# Mutating a nanobody against Coil containing protein

Target, Coil containing protein: MTNYEIQQHIDALYRDLNNVEGMDEETARRVYNVDCKSEIIEVIQDEIDTCKAIMQPDLEDDDMDYDALCEVQGLSRYA

Starting nanobody: QVQLVESGGGLVQPGGSLRLSCAASGFRFSTSLMTWVRQAPGKGPEWIATIDFRGNVEYDDSTKGRFTISRDNAKNTLYLQMTSLKPEDTALYYCAKGMFLFLSSYYGSILYRGPGTQVTVSS

Modelled complex:
């Protein structure tokens, strides 16, 4: 998994955040089964923060040998 | 600073049980999508189970009914309870933080994973 792929995920998370912020409170609570809309906003923001913490200098690709596991492709969108 | 450390692996006879643990640090565990993946020698990685921040779980069909994923947010720990173990379950088991998009979708992609714990099922 590259910093480019992580950044694409961050960009998508900002789009999710914008969408949730546009929901009314009742809809967000019901759709996501949460006590308040701010809880979902916090979850998205936490994911963004974690992604930023995982991004690293792209100087040594050998430290990324575990990327094969990350490339299981989410074939398993398993829903 | 993100760290995942698996434990609880070992040698077990067919039909036996094991409970794997994963200690997490460096990120907010309670809001994270957590997953177990395994890899047997000479094979590709295999997704096992995923648990979201509300405790909703999904399992791969091959281990459904035998394996149970759970989390303890107060201890920042992810669990995999394995029962009715078979030689085919022999693998290195990884704890992982998954990526999610649109909160209602899980893509199975792994953002970060631990070094794994070995499970060996043999007579």
């Amino acid at each position: 998994m590259t910093n480019y792929e992580i950044q694409q995920h961050i960009d998508a998370l900002y789009r999710d955040l914008n969408n949730v912020e546009g929901m009314d409170e009742e809809t967000a609570r019901r759709v996501y089964n949460v006590d308040c809309k701010s809880e979902i906003i916090e979850v998205i923001q936490d994911e963004i923060d974690t992604c930023k913490a995982i991004m690293q200098p792209d100087l040594e690709d050998d430290d990324m040998d575990y990327d094969a596991l990350c490339e299981v492709q989410g074939l398993s969108r398993y829903a | 600073q993100v760290q995942l450390v698996e434990s609880g692996g070992g040698l077990v006879q067919p039909g036996g049980s094991l409970r794997l643990s994963c200690a997490a640090s460096g990120f907010r565990f309670s809001t994270s999508l957590m997953t177990w993946v395994r890899q047997a020698p000479g094979k590709g990685p295999e997704w096992i189970a995923t648990i979201d921040f509300r405790g909703n779980v999904e399992y791969d069909d091959s281990t459904k009914g035998r394996f149970t994923i759970s989390r303890d947010n107060a201890k920042n720990t992810l669990y995999l309870q394995m029962t009715s173990l078979k030689p085919e379950d022999t693998a290195l088991y990884y704890c992982a933080k998954g990526m999610f998009l649109f909160l209602s979708s899980y893509y199975g992609s792994i953002l970060y994973r631990g070094p794994g714990t070995q499970v060996t099922v043999s007579s």

All structures and outcomes here are model predictions, and none has been checked at the bench.

## F27→S/L101→Y/L103→Y

Quick pass on F27→S/L101→Y/L103→Y: it seems to hurt predicted binding. In the parent sequence, F27 of CDR1 rests on target T50, while CDR3 residues L101 and L103 meet target A12 and Y32. The mutant cannot be placed reliably, and any of these three altered contacts could be responsible.

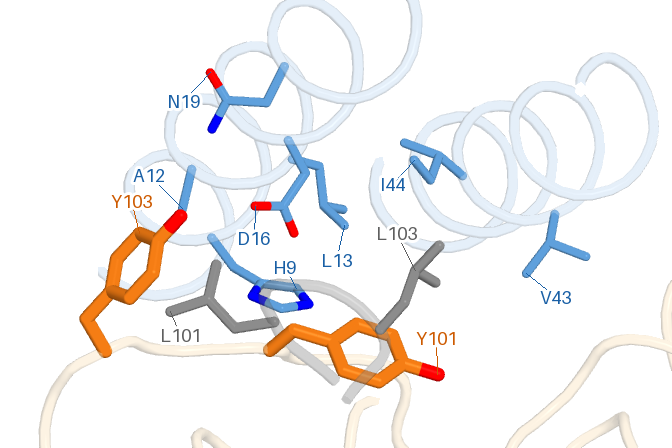
L101→Y and L103→Y are overlaid on the parent pose near target A12 and D16, with old side chains gray, new ones orange and target residues blue. Only one of the repeated predictions is pictured each time, with dashes for its possible hydrogen bonds; the discussion ignores those that don't recur across predictions.

## R54→P/L103→K/I110→V

Should R54→P/L103→K/I110→V be adopted, the target is expected to be held more weakly. In the parent, R54 of CDR2 grazes target N33 and V34, and CDR3's L103 and I110 meet target Y32 and L69. No dependable pose emerges. Proline may distort CDR2, or the charged lysine and shorter valine may weaken hydrophobic contacts.

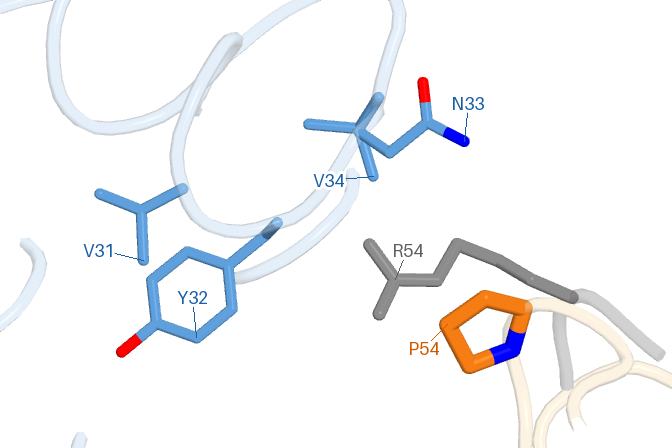
R54→P is overlaid on the parent pose beside target N33 and V34.

## R28→T/R54→Y/G108→N

When R28→T/R54→Y/G108→N enters the parent sequence, modelled binding is weakened. R28 in CDR1 forms salt bridges with target E42 and D46, which neutral threonine cannot replace. That is a plausible cause, but the mutant's pose is uncertain, and the CDR2 and CDR3 mutations may contribute.

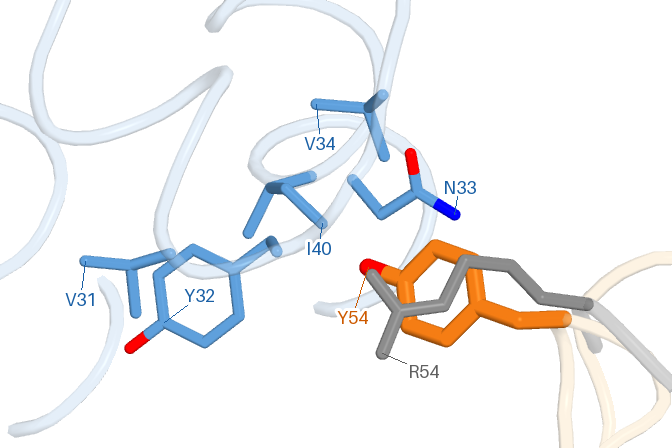
R54→Y is overlaid on the parent pose near target N33, V34 and I40.

## T31→F/G108→N/I110→W

Under T31→F/G108→N/I110→W, computed affinity goes down. CDR1's T31 sits against target V43 and D46 and hydrogen-bonds to the latter. Phenylalanine removes its hydroxyl and adds bulk, while tryptophan could crowd the spot where binder I110 meets target L69. Without a trustworthy pose, both explanations remain guesses.

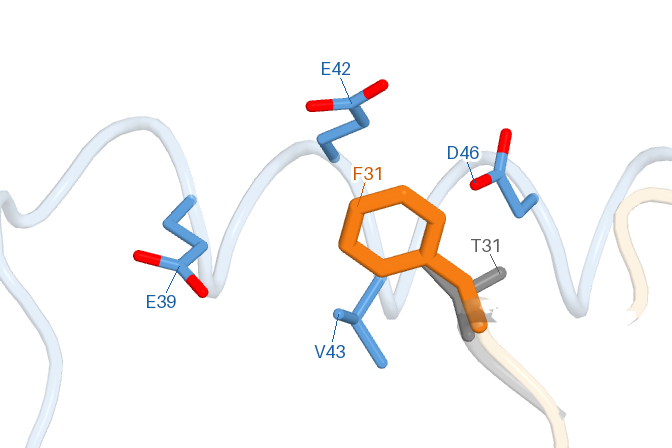
T31→F is overlaid on the parent pose beside target V43 and D46.

## T50→N/G98→A/L111→G

The T50→N/G98→A/L111→G mutant is predicted to bind about as well as the parent sequence, which is retained. Binder position 50 stays off the target, and 98 still only brushes target E47. Removing the L111 side chain gives up close contact with target C51 and I54. The shifted pose may compensate, bringing binder V2, M99 and S109 onto target A53, C51 and M1, respectively.

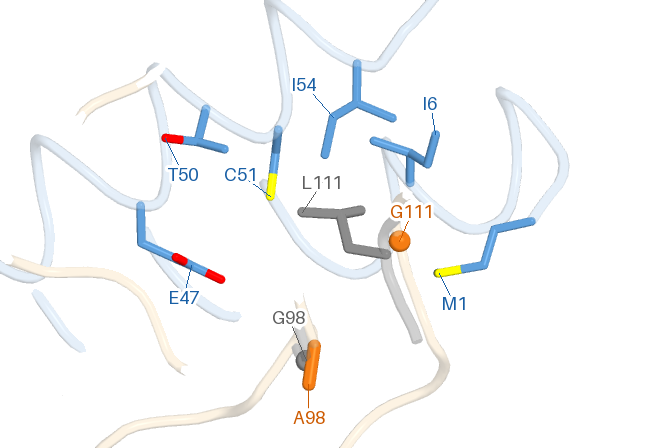
L111→G and G98→A are shown with target E47, C51 and I54.

## V57→T

Predicted affinity for V57→T stays about the same, so the parent sequence stands. Neither side chain at this CDR2 position contacts the target consistently, which probably explains why a similarly shaped but more polar residue is tolerated.

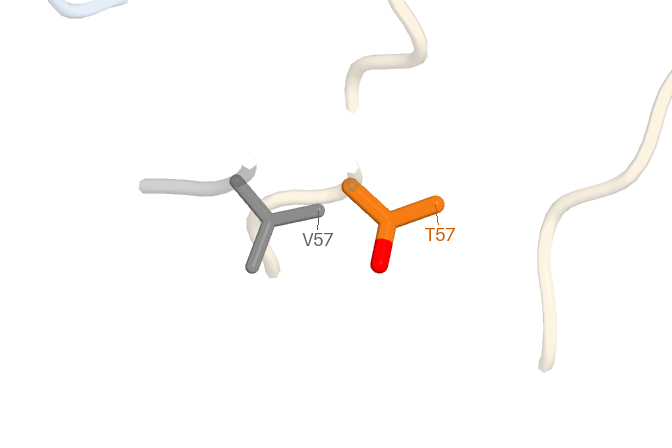
V57→T is shown with no target residue close enough to draw.

## Y106→V

At a glance, Y106→V seems neutral for predicted binding, and it is not kept. Neither residue at this CDR3 site has a lasting target contact. The pose moves and binder L103 leaves target Y32, suggesting that this contact is dispensable.

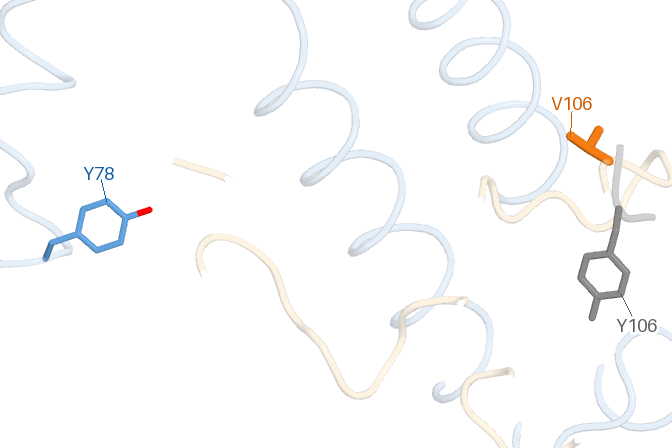
Y106→V is shown near target Y78.

## V57→T/F100→P/S109→G

With V57→T/F100→P/S109→G, the nanobody is expected to hold the target more weakly. CDR3's F100 lies against target V43 and E47, with its backbone hydrogen-bonded to target H9, whereas binder S109 only skims target C70. The mutant has no reliable placement. Proline's rigid backbone may not suit this loop, though its effect is not isolated.

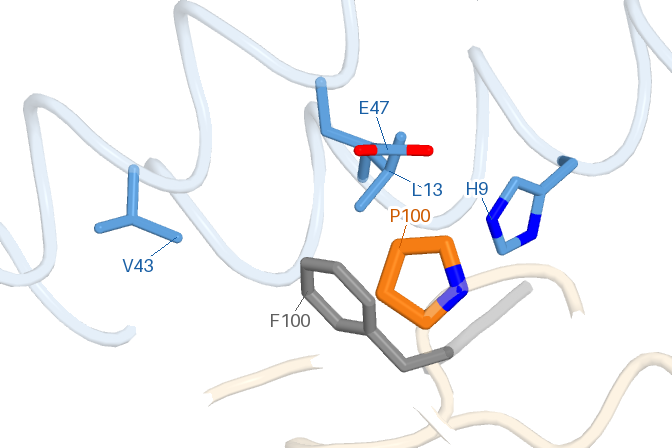
F100→P is shown with target H9, V43 and E47.

## E58→M/K97→N/F102→I

Introducing E58→M/K97→N/F102→I weakens modelled binding. Binder E58 has no stable target partner, but CDR3's K97 forms a salt bridge with target E47, and neighbouring loop residue F102 touches target D16 and bonds to it through the backbone. Losing the lysine's charge is a reasonable suspect, although the mutant's pose is unresolved.

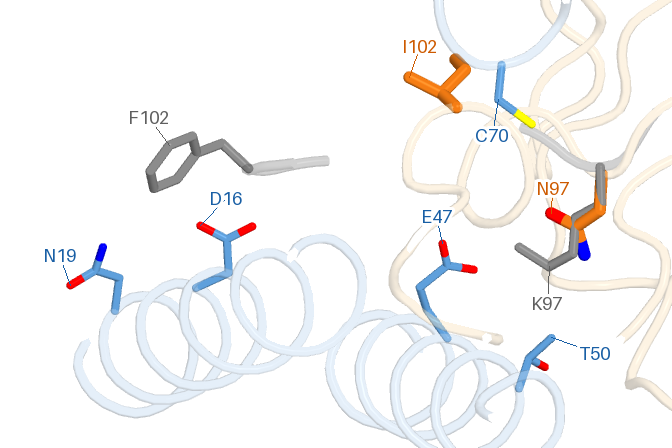
F102→I and K97→N are overlaid on the parent pose near target D16, E47 and T50.

## F100→S/Y107→G/S109→G

Under F100→S/Y107→G/S109→G, computed affinity holds steady, and the parent sequence remains. The glycines remove only glancing contacts, while serine gives up F100's hold on target H9, V43 and E47. The pose shifts, also costing contacts from binder V2, F27 and T31. CDR3 neighbours appear to compensate: M99 takes over the backbone bond to target H9, and L101 reaches target V43 and I44.

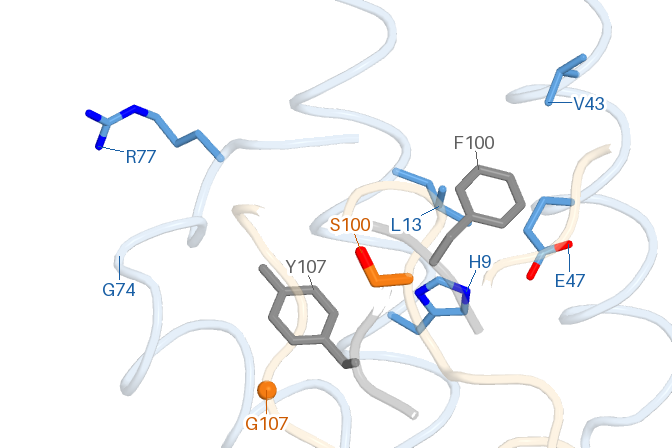
F100→S and Y107→G are shown with target H9, V43, E47 and G74.

## F102→Q/L103→I/Y106→D

The F102→Q/L103→I/Y106→D mutant is predicted to bind less avidly than the parent sequence. It alters the CDR3 residues facing target D16 and Y32 and adds a negative charge against an acidic target. Either could matter, but there is no credible pose to settle it.

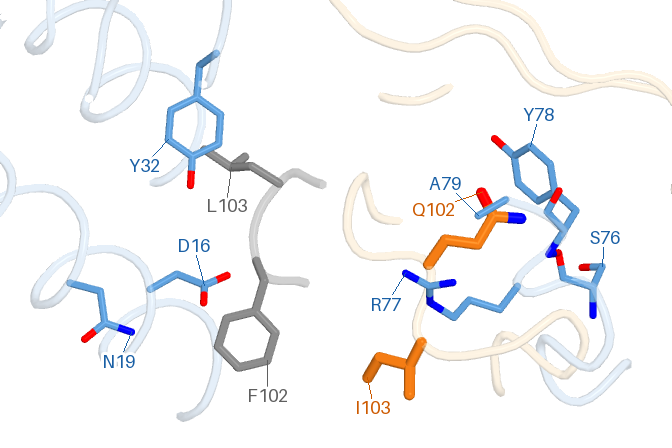
L103→I and F102→Q are overlaid on the parent pose near target D16 and Y32.

## S105→W

Predicted affinity for S105→W is essentially unchanged, and the mutation is dropped. Neither residue engages the target steadily, so CDR3 presumably has room for bulk here in this parent. The pose adjusts, and binder L103 again parts from target Y32.

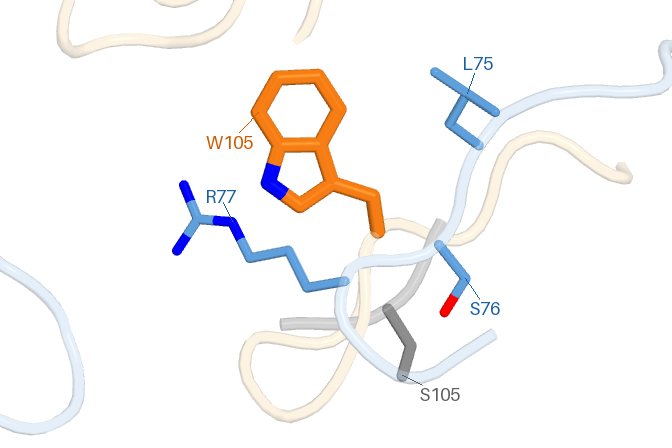
S105→W is shown near target L75, S76 and R77.

## R54→Y/E58→M/F100→A

Quick pass on R54→Y/E58→M/F100→A: predicted binding seems unaffected, so it is not adopted. Binder Y54 settles against target N33 and V34 and hydrogen-bonds to D35, while binder M58 stays clear. A100 retains only a faint touch on target H9. In the shifted pose, binder W47 and L101 gain contacts as V2, F27 and T31 lose some, so gains and losses may cancel.

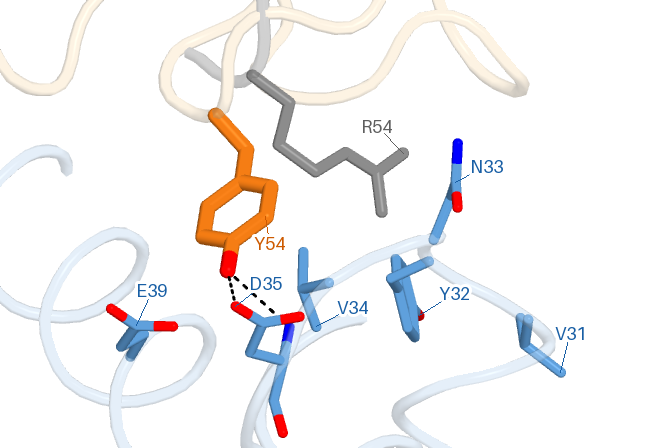
R54→Y is shown with target N33, V34 and D35.

## R54→Q

Should R54→Q be adopted, the target is expected to be held more tightly, and this mutant becomes the parent sequence. Arginine only grazes target N33 and V34, whereas glutamine hydrogen-bonds to the N33 backbone as the pose shifts. A shorter, neutral amide seems well matched to this target loop.

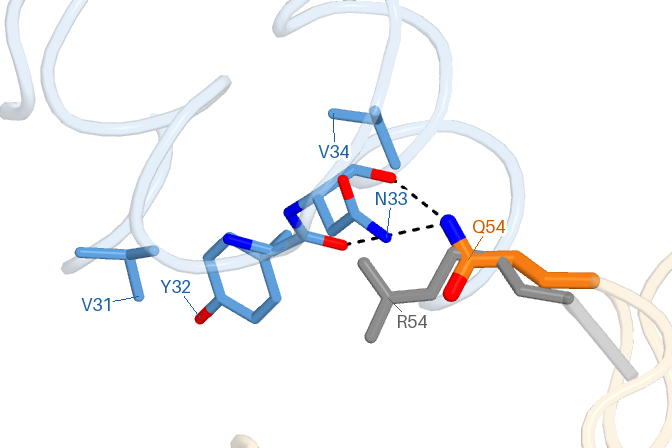
R54→Q is shown beside target Y32, N33 and V34.

## V57→T/F100→Q/S109→G

When V57→T/F100→Q/S109→G is added, modelled binding improves greatly, and all three mutations are carried forward. In the current parent, F100 contacts target V43 and E47 and has a backbone bond to E47. Q100 keeps that bond and adds another to E47 through its side chain, which phenylalanine cannot do.

The pose also moves. Binder F53, F102 and S104 gain target E39, L13 and A12, respectively, while binder L101 leaves target H9 and A12, and F102 loses its backbone bond to target D16. With T57 and G109 off the interface, glutamine is the likeliest contributor, but it is never tested alone.

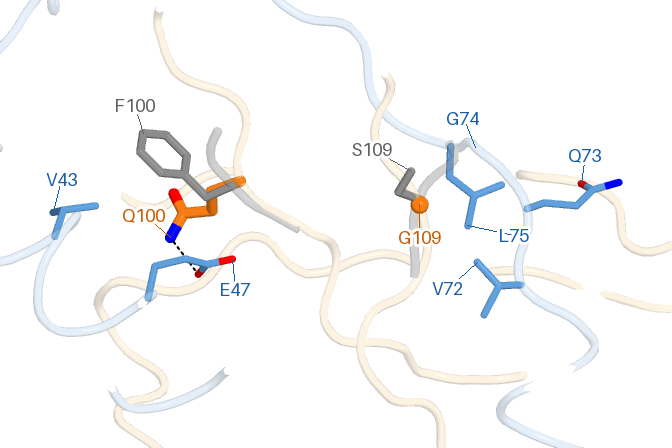
F100→Q and S109→G are shown near target V43, E47 and Q73, with the old binder overlaid on the new pose.

## S105→V

Under S105→V, computed affinity drops sharply, so serine stays. In this parent, S105 lightly touches target H9, A12 and D16. Valine makes no lasting contact, binder Q100 loses its side-chain bond to target E47, and binder F53 leaves target E39. Since tryptophan is tolerated in the earlier parent, the damage may reflect how branched valine affects the present loop conformation.

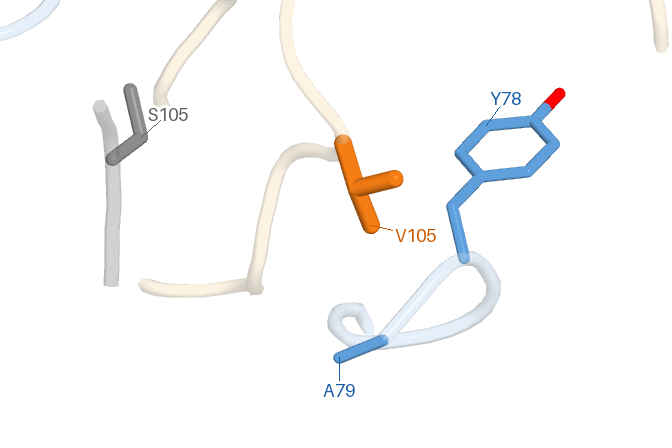
S105→V is shown near target Y78 and A79, with the old binder overlaid on the new pose.

## Q100→N/F102→L/L111→V

The Q100→N/F102→L/L111→V mutant is predicted to bind far less avidly than the parent sequence. Three engaged CDR3 side chains shrink together: Q100 at target E47, F102 in the largely hydrophobic patch around target L13, Y32, I40 and I44, and L111 at target C51 and I54. They may no longer reach their partners, but the pose is too uncertain to tell.

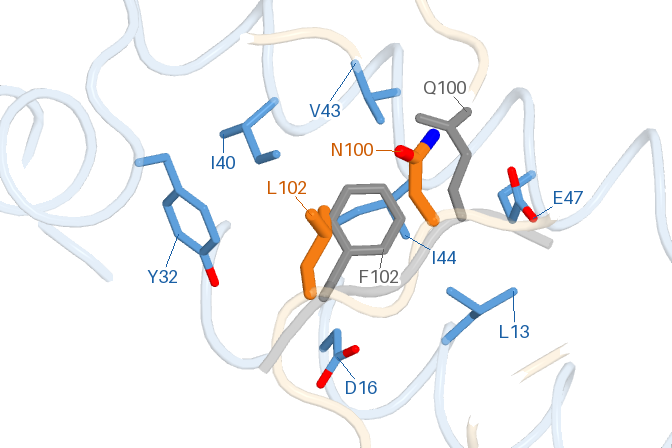
F102→L and Q100→N are shown with target L13, Y32, I44 and E47.

## F53→Y/F102→A/L103→D

Predicted affinity for F53→Y/F102→A/L103→D goes up, and the mutations are kept. CDR2's Y53 retains target V43 but lets go of V34 and E39. Binder A102 still meets target D16, Y32, I40 and I44 and takes over the backbone bond to D16 from position 103, where aspartate now just brushes target Y32.

Binder S104 loses its hold on target A12 and D16, while binder L101 settles onto target H9, A12 and L13. Alanine may let the loop reseat, although the three mutations cannot be separated.

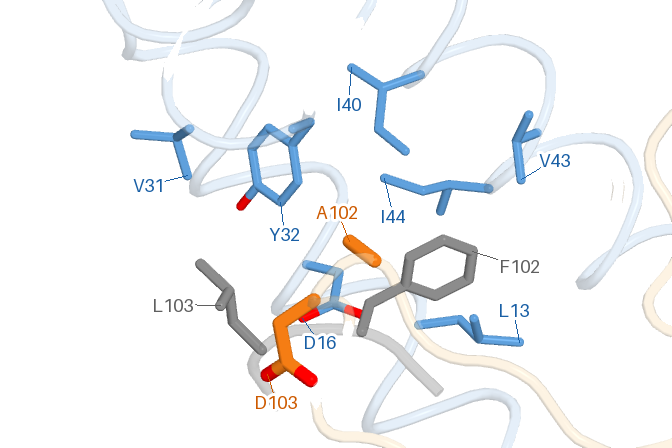
F102→A and L103→D are shown with target D16, Y32, I40 and I44.

## What this target wants from a binder

The best design combines F53→Y/R54→Q/V57→T/F100→Q/F102→A/L103→D/S109→G. It is predicted to bind far better than the start, with moderate confidence in its interface.

Final sequence: QVQLVESGGGLVQPGGSLRLSCAASGFRFSTSLMTWVRQAPGKGPEWIATIDYQGNTEYDDSTKGRFTISRDNAKNTLYLQMTSLKPEDTALYYCAKGMQLADSSYYGGILYRGPGTQVTVSS

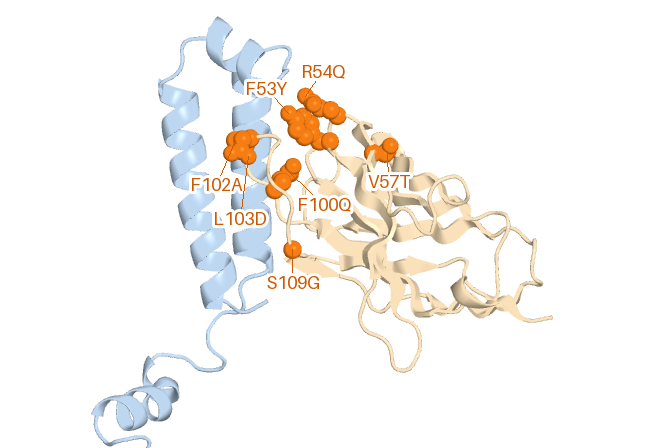
The final complex shows the target in pale blue and the binder in pale orange, with side chains that differ from the start as orange spheres.

The predictions favor charged or polar partners for the target's acidic helix: binder R28 and T31 around target E42 and D46, and binder K97 and Q100 at target E47. They also favor glutamine at binder position 54, bonding to the target's N33 backbone, the only gain traced to a single mutation.

Hydrophobic binder residues complete the modelled interface: V2, F27, L111 and Y112 along target T50 to I54, Y53 on target V43, and M99 and L101 around target H9. At binder position 102, alanine suffices alongside Y53 and D103, with its backbone bonding to target D16.

The predictions disfavor valine at binder position 105 once Q100 and its companion mutations are present. On the weaker evidence of combined mutations, they also argue against proline at 54 or 100, bulk at 31, removing the charges at 28 or 97, and shortening 100, 102 and 111 together.